Side-chain swaps in an antibody Fv against glutaredoxin

The target is glutaredoxin from Bacteroidota.

Target sequence: MQFHPNELLLIYHDPSSSTGKQTRAYARSVSNHVNEVDLHNVRFTTTLWKEILNMLDCKPKDLLDKSNPEYQAKVRGNTFTMTGWLEVLMNNPHLLKAPIAVFNNRAVVCQKPTDILKLEVNSRSSSKVPPHLRPRVIE

Starting Fv, with the heavy chain (HC) and light chain (LC) each numbered sequentially: VH: QVQLQESGPGLVKPSETLSLTCTVSGYSILENGQSNWIRQPFGKGLEWMGYIRNSGTISFNPSLKNRVTISRDTSKNQFSLKLSSVTAADTAVYYCARLVLPDMRYYWGQGTTVTVSS VL: DIQMTQSPSSLSASVGDRVTITCRASQDIKEALNWYQQKPGKAPKLLIYYSEFLASGVPSRFSGSGSGTDYTFTISSLQPEDIATYFCQQYYSSSYTFGGGTKLEIK

This is the structural model for those sequences.
């Protein structure tokens, strides 16, 4: 699997959860070039996981749902090398805590569905938006 | 408040170009979202004409056979529609509509009636 | 083009009734479907996005469901102010299409 320019890649394992459904809704609202990957159907290589971690700039452990009983049984308390962590991710996609979105060599963990907006999928021309023309914050 | 207002001639002669502008206030068209043109012939359904996304990506309704041009002027916070070679079949109410994120809201103009007649 | 077949084309119901409107897509649209309300002489208003999520400020009597090609819009208890035409619209493809609409009247 390759990362394609100007394609929004959305990676998840639980598409029917509330967070999963809402994240997919936001992805389709910001782009009409969305590639959705359900980790039940596609196995990422350790090389691909390494690329994703580098884009996220986070530790492998930070991607995992530590409240999951299987995490507690199989991962907690163990020491892994980086290669070992990549194998944990490759073999245990159901432990992923939230969807991951990738766009043009940037990635974000979508802890909230709106986190996908951090990728700037629809912003191409300028970071110089005047303050009075910026979107309102809705609480 | 976010507001959209269509402007342009209400009467256009056959074979000429219909030109409309949507002025957006209270929200920047450079932010996440998309800017749409939609029309509705009197007493009929809605027809999507096209959009421009913040990325500059443009898409058109293929049934309009490349007669549609959509553009924007970011310095005036406006986006525009041109429809070439108009006929009586192009008589409709024309709406501009903006998807605003993260709100998941569409803001619509009030609509402007364009009549194509000799 | 993805065709949206909406039914019924018109509907008459009493205040308090449960109202159901359906849309069928010509192909799987992966839940990328909106529902709009249009009152006479006014622009459409978004009620439901991504087949099931209630837009901000929309009363909870409105709901949506569905997957694949078959989608349903429901008003749980019809109110007098719900007189309108209702449209579905897919946004799965880069060429958006609307259903033909359902004109809802109160008996």
């Amino acid at each position: 699997m390759q990362f394609h320019p100007n394609e929004l890649l959305l990676i998840y394992h639980d598409p029917s959860s509330s967070t999963g459904k809402q994240t997919r809704a936001y992805a389709r609202s910001v782009s009409n070039h969305v590639n959705e990957v359900d980790l039940h159907n596609v196995r990422f290589t350790t090389t691909l996981w390494k690329e994703i971690l580098n884009m996220l700039d986070c530790k492998p452990k930070d991607l995992l749902d530590k409240s999951n009983p299987e995490y507690q049984a199989k991962v907690r308390g163990n020491t892994f090398t980086m290669t070992g962590w990549l194998e944990v991710l490759m073999n245990n996609p159901h432990l992923l805590k939230a969807p991951i979105a990738v766009f043009n060599n940037r990635a974000v963990v979508c802890q909230k569905p709106t986190d996908i907006l951090k990728l700037e999928v629809n912003s191409r021309s300028s970071s110089k938006v005047p303050p009075h023309l910026r979107p309102r914050v809705i609480e | 408040q976010v507001q959209l207002q269509e402007s342009g001639p209400g009467l256009v002669k056959p074979s000429e170009t219909l030109s409309l502008t949507c002025t957006v206030s209270g929200y920047s068209i450079l932010e996440n979202g998309q800017s749409n043109w939609i029309r509705q012939p009197f007493g009929k359904g809605l027809e999507w004409m096209g959009y421009i996304r913040n990325s500059g990506t443009i898409s058109f309704n293929p049934s309009l056979k490349n007669r549609v041009t959509i553009s924007r002027d970011t310095s005036k916070n406006q986006f525009s529609l041109k429809l070439s070679s108009v006929t009586a079949a192009d008589t409709a109410v024309y709406y501009c509509a903006r998807l605003v994120l993260p709100d998941m809201r569409y803001y619509w103009g009030q609509g402007t009636t364009v009549t194509v007649s000799s | 083009d993805i065709q949206m077949t909406q039914s019924p084309s018109s509907l008459s119901a009493s205040v308090g009734d449960r109202v159901t409107i359906t849309c069928r897509a010509s192909q799987d649209i992966k839940e990328a479907l909106n529902w709009y309300q249009q009152k006479p002489g006014k622009a459409p208003k978004l009620l439901i996005y991504y087949s099931e999520f209630l837009a901000s400020g929309v009363p909870s009597r409105f709901s949506g469901s569905g997957s694949g090609t078959d989608y349903t819009f429901t008003i749980s208890s019809l109110q007098p102010e719900d007189i309108a035409t209702y449209f579905c619209q897919q946004y799965y493809s880069s060429s958006y299409t609307f259903g033909g609409g359902t004109k809802l009247e109160i008996k």

All structures and binding effects here are computed estimates that experiments would have to confirm.

The HC Val100Gln variant probably binds the target better than the starting design, according to the prediction. Neither valine nor glutamine makes a steady target contact from this position in CDR-H3. Elsewhere, LC Tyr49 gains a hydrogen bond to target Gln22. The longer, polar side chain may adjust how neighbouring loops sit, but its own contacts do not explain the gain. This variant becomes the reference, the design on which further swaps are made and against which they are judged.

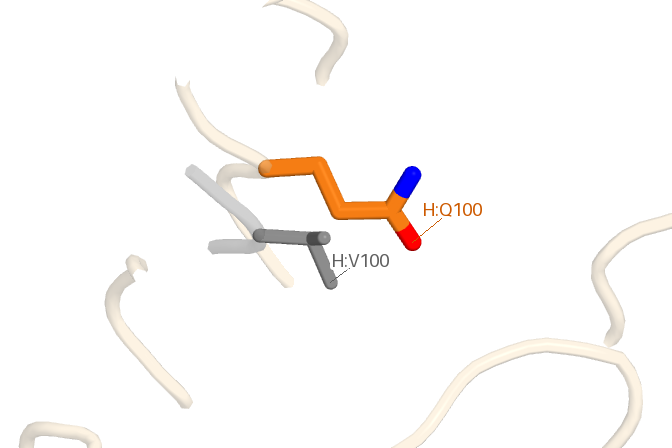
HC Val100Gln is shown with the old side chain in gray and the new in orange, and no target residue (blue in the close-ups) is near enough to be drawn. Here and below, any dashes link polar atoms that lie close in one sampled model; the text follows the consensus of the predictions, so the two can differ.

The model says HC Glu31Asp leaves the interface about as strong as before. In the reference, this CDR-H1 glutamate has no steady partner. Aspartate carries the same charge on a shorter side chain and forms a salt bridge with target Arg124, while LC Tyr50 loses its packing against target Lys21. The two changes may offset each other, and salt bridges often add little when water could solvate both charges anyway. The reference keeps glutamate.

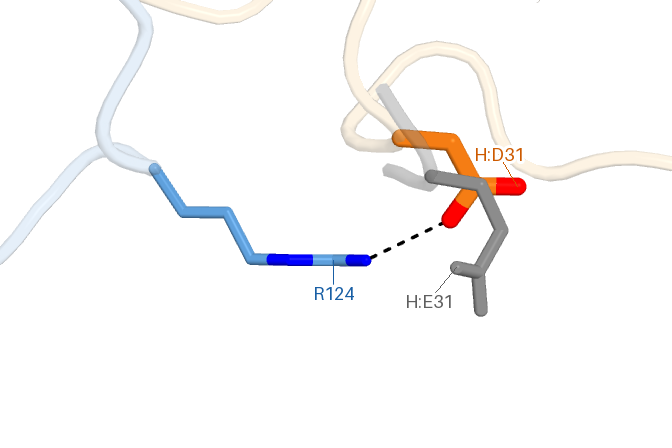
HC Glu31Asp is shown with target Arg124.

Checked in silico, HC Asn54His looks like a large downgrade. The asparagine, in CDR-H2, hydrogen-bonds to Asn122 in a target loop. With histidine, the model cannot place the antibody reliably, so there are no new contacts to interpret. One possibility is that the bulkier ring cannot present its hydrogen-bonding atoms where the amide does. The swap is dropped.

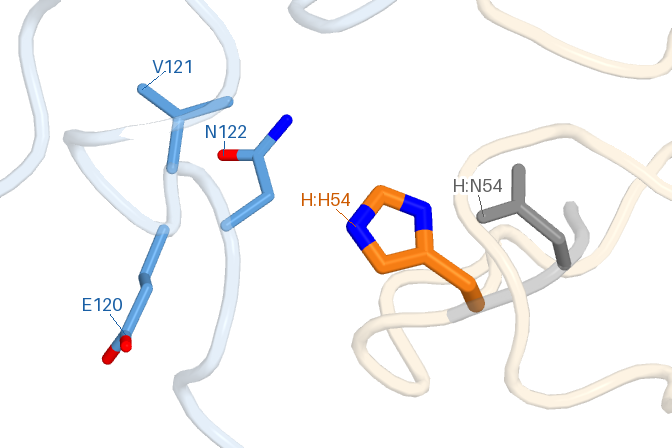
HC Asn54His is shown with target Glu120, Val121 and Asn122.

Predicted binding of the target improves after HC Asn32His. Asparagine at this CDR-H1 position rests against target Leu117. Histidine keeps that contact, extends its packing to target Glu120 and Ile138, and hydrogen-bonds to the same glutamate. Nearby, HC Ser28 gains a hydrogen bond to the backbone of target Leu133, and HC Leu30 settles against target Val129 and Pro135. An imidazole offers both a flat face and polar nitrogens, which plausibly suits a patch where aliphatic side chains lie beside a carboxylate. The swap joins HC Val100Gln in the reference.

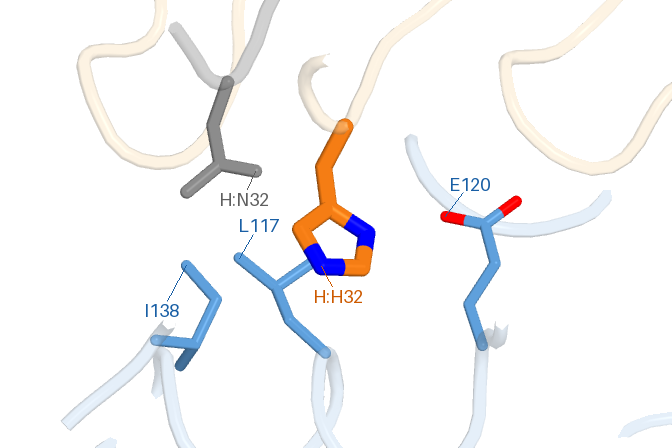
HC Asn32His is shown with target Leu117, Glu120 and Ile138.

Binding to the target under HC His32Ala is predicted to be severely impaired. Alanine holds none of the histidine's contacts with target Leu117, Glu120 and Ile138, and the antibody shifts on the target. HC Ser28 loses its hydrogen bond to target Leu133, and HC Leu30 loses both its backbone hydrogen bond to target Asn122 and its packing against target Val129. Trimming a side chain to a methyl group reveals what depends on it, and here the ring appears to support the neighbouring part of CDR-H1. Histidine stays.

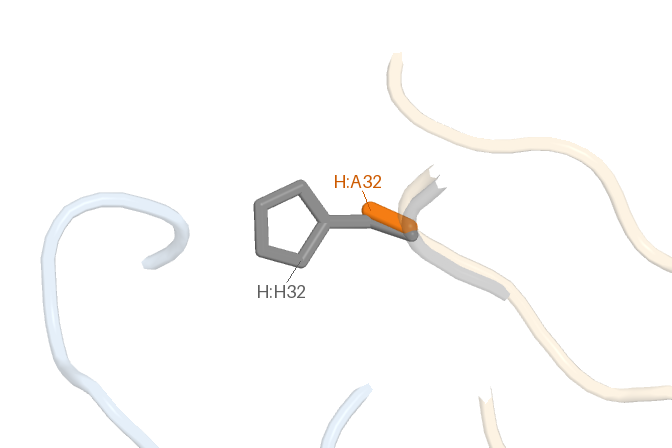
HC His32Ala is shown with the earlier binder laid onto the variant's pose and no target residue within drawing distance.

The LC Phe53Met variant is expected to bind the target far worse. This CDR-L2 phenylalanine lies against Lys21 and Gln22 on a target helix. Methionine touches the same residues, but the binding pose moves. HC Asn54 gains packing with target Asn122, as does LC Lys30 with target Arg28, while HC Ser28 lets go of target Leu133 and HC Leu30 loses its backbone hydrogen bond to target Asn122. A flexible thioether may position the antibody less well than a rigid ring, with effects that reach the other chain. The reference is unchanged.

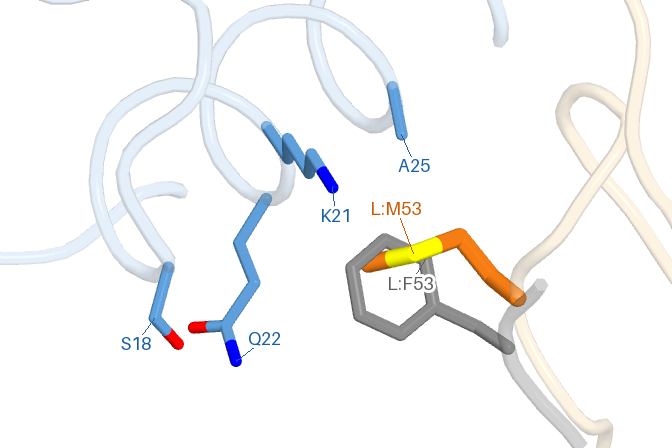
LC Phe53Met is shown with target Ser18, Lys21, Gln22 and Ala25.

According to the model, HC Ser55Thr neither strengthens nor weakens the interface appreciably. Serine, in CDR-H2, only grazes the target loop from Glu120 to Ser123. Threonine, with its extra methyl group, packs against target Glu120, and HC Asn54 trades its own packing against that glutamate for a hydrogen bond. This looks like a rearrangement of contacts with no net benefit, and serine is retained.

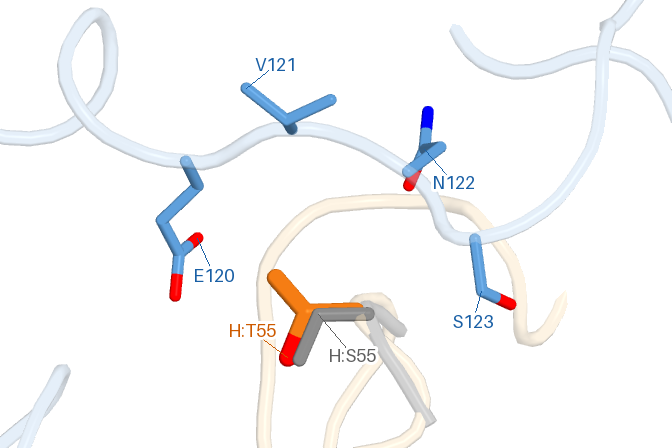
HC Ser55Thr is shown with target Glu120, Val121, Asn122 and Ser123.

In silico, LC Ser94Ile looks like a wash. Both residues hydrogen-bond to target Asn32 through the CDR-L3 backbone. Serine also packs against that asparagine, whereas isoleucine leans on target His33 instead. A main-chain hydrogen bond can survive a considerable change of side chain, which may explain the tolerance. The swap is not carried forward.

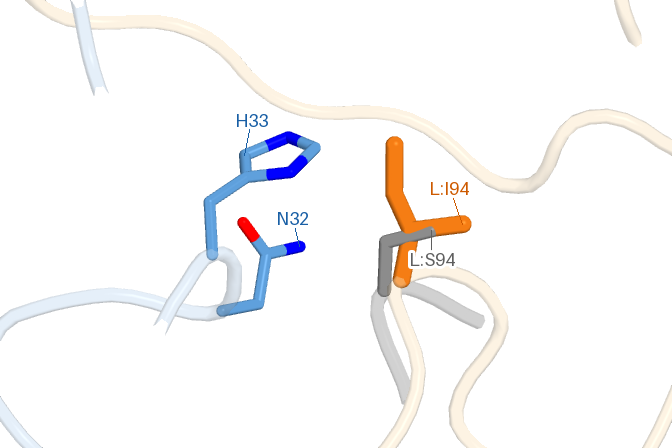
LC Ser94Ile is shown with target Asn32 and His33.

Computed binding of the target remains comparable after LC Tyr92Phe. With either residue, this CDR-L3 position packs against target Arg28 and makes a backbone hydrogen bond to it. The swap removes only the hydroxyl, so that group seems to contribute little here. The reference keeps tyrosine.

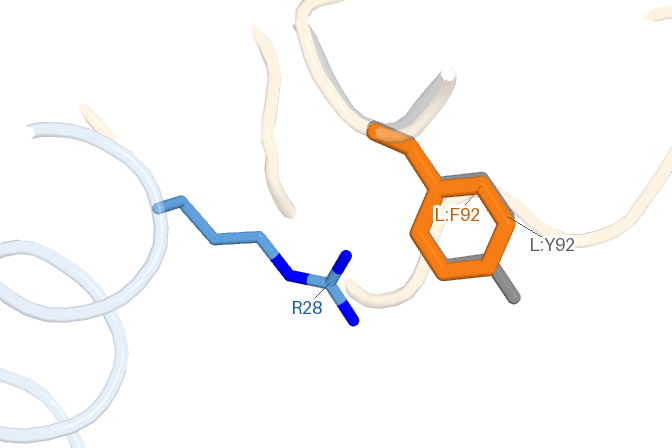
LC Tyr92Phe is shown with target Arg28.

Under LC Tyr96Met, modelled binding to the target is improved. The CDR-L3 tyrosine packs against target Asn32, while methionine has no lasting target contact. Elsewhere, HC Leu30 gains packing with target Ser126, and LC Lys30 and LC Tyr50 both meet target Arg28. In exchange, hydrogen bonds from HC Gln34 to the backbone of target Ser29 and from HC Ser59 to target Asn32 disappear, along with the packing of HC Asn54 against target Glu120. A slimmer residue may let the Fv settle more favourably, though these mixed changes give no clear explanation. The swap enters the reference alongside HC Asn32His/Val100Gln.

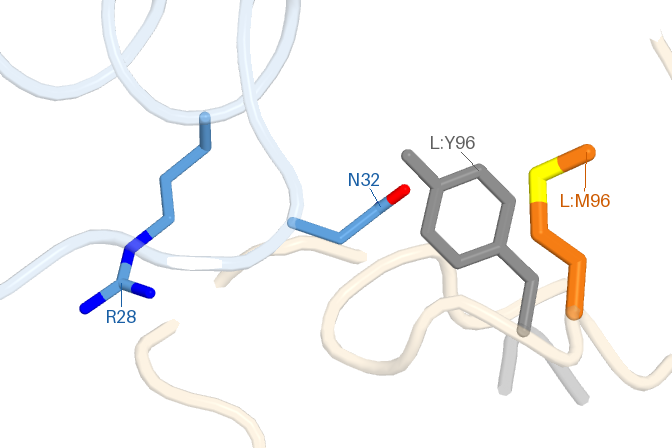
LC Tyr96Met is shown with target Arg28 and Asn32.

Made on this updated reference, the HC Ser55Thr variant is predicted to bind the target about equally well. Serine now brushes target Val121, Asn122 and Ser123, and threonine makes a backbone hydrogen bond to the last of these. The same swap thus gives different contacts in two backgrounds without a clear effect in either, suggesting that little depends on the choice between these small hydroxyl residues. Serine again stays.

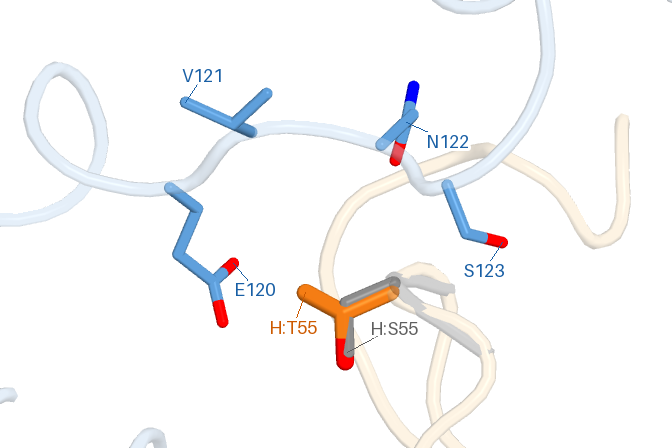
HC Ser55Thr is shown beside the target stretch from Glu120 to Ser123.

The model says HC His32Leu greatly weakens the interface. Histidine packs against target Leu117, Glu120 and Ile138, whereas the leucine variant yields no trustworthy binding pose. Leucine might seem a good match for the aliphatic partners, but it is branched rather than flat and cannot replace the hydrogen bond to the glutamate. Taken with asparagine and alanine, it suggests that the site favours ring shape and polarity together. The reference keeps histidine.

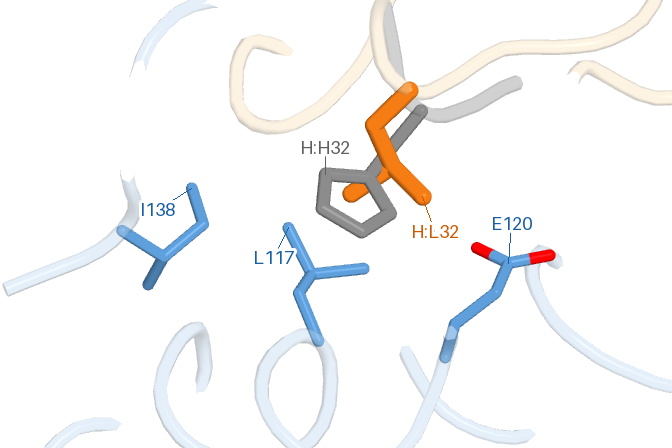
HC His32Leu is shown laid onto the reference pose, with target Leu117, Glu120 and Ile138.

Checked computationally, HC Asn54Ser looks like a major downgrade. The asparagine's hydrogen bond to target Asn122 gives way to a glancing contact. HC Leu30 also comes away from target Ser126, Val129 and Pro135, although HC Met104 gains packing against target Ser29. Serine is polar but probably too short to make the same bond. Since the larger histidine also fares poorly, the amide's particular reach and geometry seem to matter. Asparagine is retained.

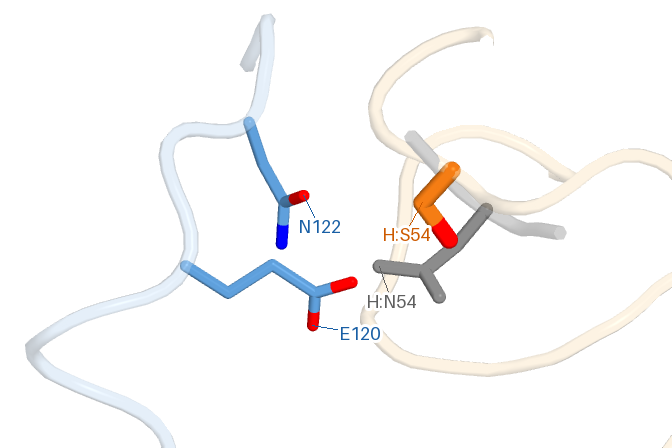
HC Asn54Ser is shown with target Glu120 and Asn122.

Predicted binding of the target deteriorates after HC Leu30Phe. The backbone hydrogen bond from this CDR-H1 position to target Asn122 survives, but the side chain changes partners. Leucine sits against target Ser126, Val129 and Pro135, while phenylalanine lies along target Asn122, Ser123 and Arg124. HC Asn54 and the framework residue HC Arg72 gain hydrogen bonds to the backbone of target Ser123. However, HC Ser28 loses its hold on target Leu133, and HC Glu31 loses a hydrogen bond to the backbone of target Arg136. The ring may fit poorly where leucine sits, and its new contacts apparently do not repay the loss. The swap is dropped.

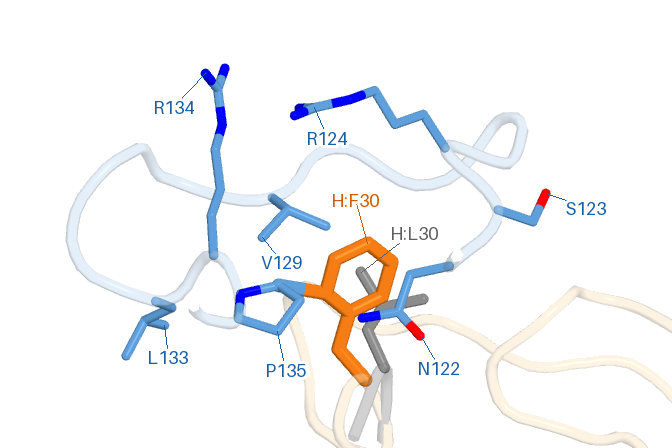
HC Leu30Phe is shown with target residues including Asn122, Ser123, Arg124, Val129 and Pro135.

Binding to the target under LC Phe53Tyr is computed to be strongly impaired. In the current reference, phenylalanine packs against target Lys21, Gln22 and Ala25. With tyrosine, no dependable arrangement of the complex emerges, so the cause is uncertain. The added hydroxyl may crowd the helix or be shielded from water without finding a partner. Note that the same chemical difference hardly matters at LC position 92: how conservative a swap is depends on its surroundings. Phenylalanine stays.

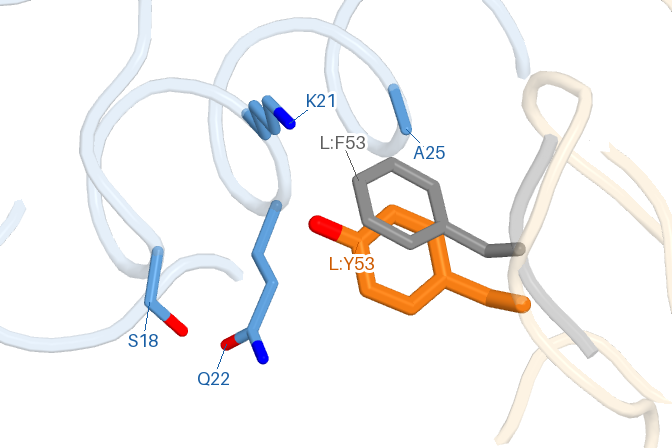
LC Phe53Tyr is shown with target Ser18, Lys21, Gln22 and Ala25.

The LC Phe53Leu variant is predicted to bind the target much worse. Leucine only skims target Lys21, Gln22 and Ala25, where phenylalanine packs, and the antibody changes position. HC Arg53 gains a hydrogen bond to target Asn32, but HC Leu30 loses its backbone bond to target Asn122 and its packing with target Ser126 and Val129. Together with methionine and tyrosine, this suggests that neither hydrophobicity nor aromaticity alone is enough, and that the helix suits a plain phenyl ring. The reference is unchanged.

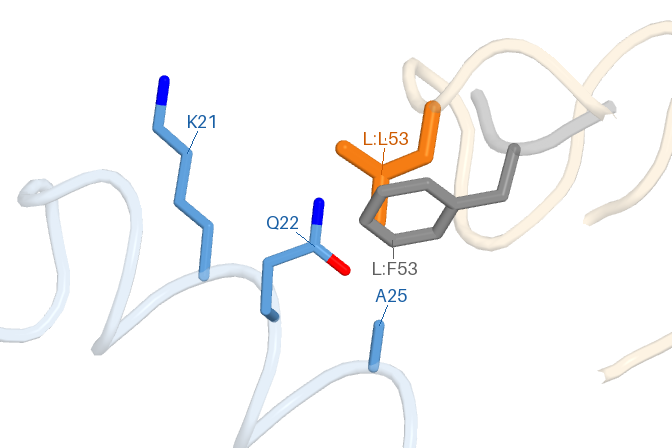
LC Phe53Leu is shown with target Lys21, Gln22 and Ala25.

The best design overall combines HC Asn32His/Val100Gln with LC Tyr96Met. It is predicted to bind far better than the starting Fv, and its interface is modelled with confidence.

Final sequence: VH: QVQLQESGPGLVKPSETLSLTCTVSGYSILEHGQSNWIRQPFGKGLEWMGYIRNSGTISFNPSLKNRVTISRDTSKNQFSLKLSSVTAADTAVYYCARLQLPDMRYYWGQGTTVTVSS VL: DIQMTQSPSSLSASVGDRVTITCRASQDIKEALNWYQQKPGKAPKLLIYYSEFLASGVPSRFSGSGSGTDYTFTISSLQPEDIATYFCQQYYSSSMTFGGGTKLEIK

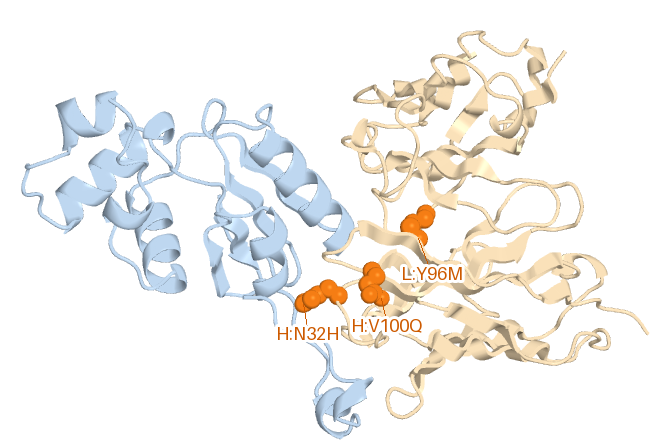
The whole final complex is shown with the target in pale blue, the binder in pale orange and the side chains that differ from the start as orange spheres.

The predictions favour a binder that holds two regions of this target at once. Along the target stretch from Lys21 to Asn32, they favour an unsubstituted phenyl ring at LC 53. Around it in the final model, LC Glu52 and LC Glu31 pair with target Lys21 and Arg24 respectively, LC Tyr50, Tyr91 and Tyr92 pack against target Arg28, and HC Leu101 and Met104 meet target Tyr26. Of these supporting residues, only LC Tyr92 has been varied.

Across the target region from Leu117 to Ile138, the predictions favour histidine at HC 32 to combine packing with a hydrogen bond to target Glu120, asparagine at HC 54 to reach target Asn122, and leucine at HC 30 to fit against target Ser126, Val129 and Pro135. They also prefer glutamine at HC 100 and methionine at LC 96, apparently for indirect reasons. The swaps tried at HC 31, HC 55, LC 92 and LC 94 are tolerated without predicted benefit. The changes to avoid, on these estimates, are an aliphatic residue at HC 32, a shorter or bulkier substitute for the amide at HC 54, a phenyl ring at HC 30, and even close relatives of phenylalanine at LC 53.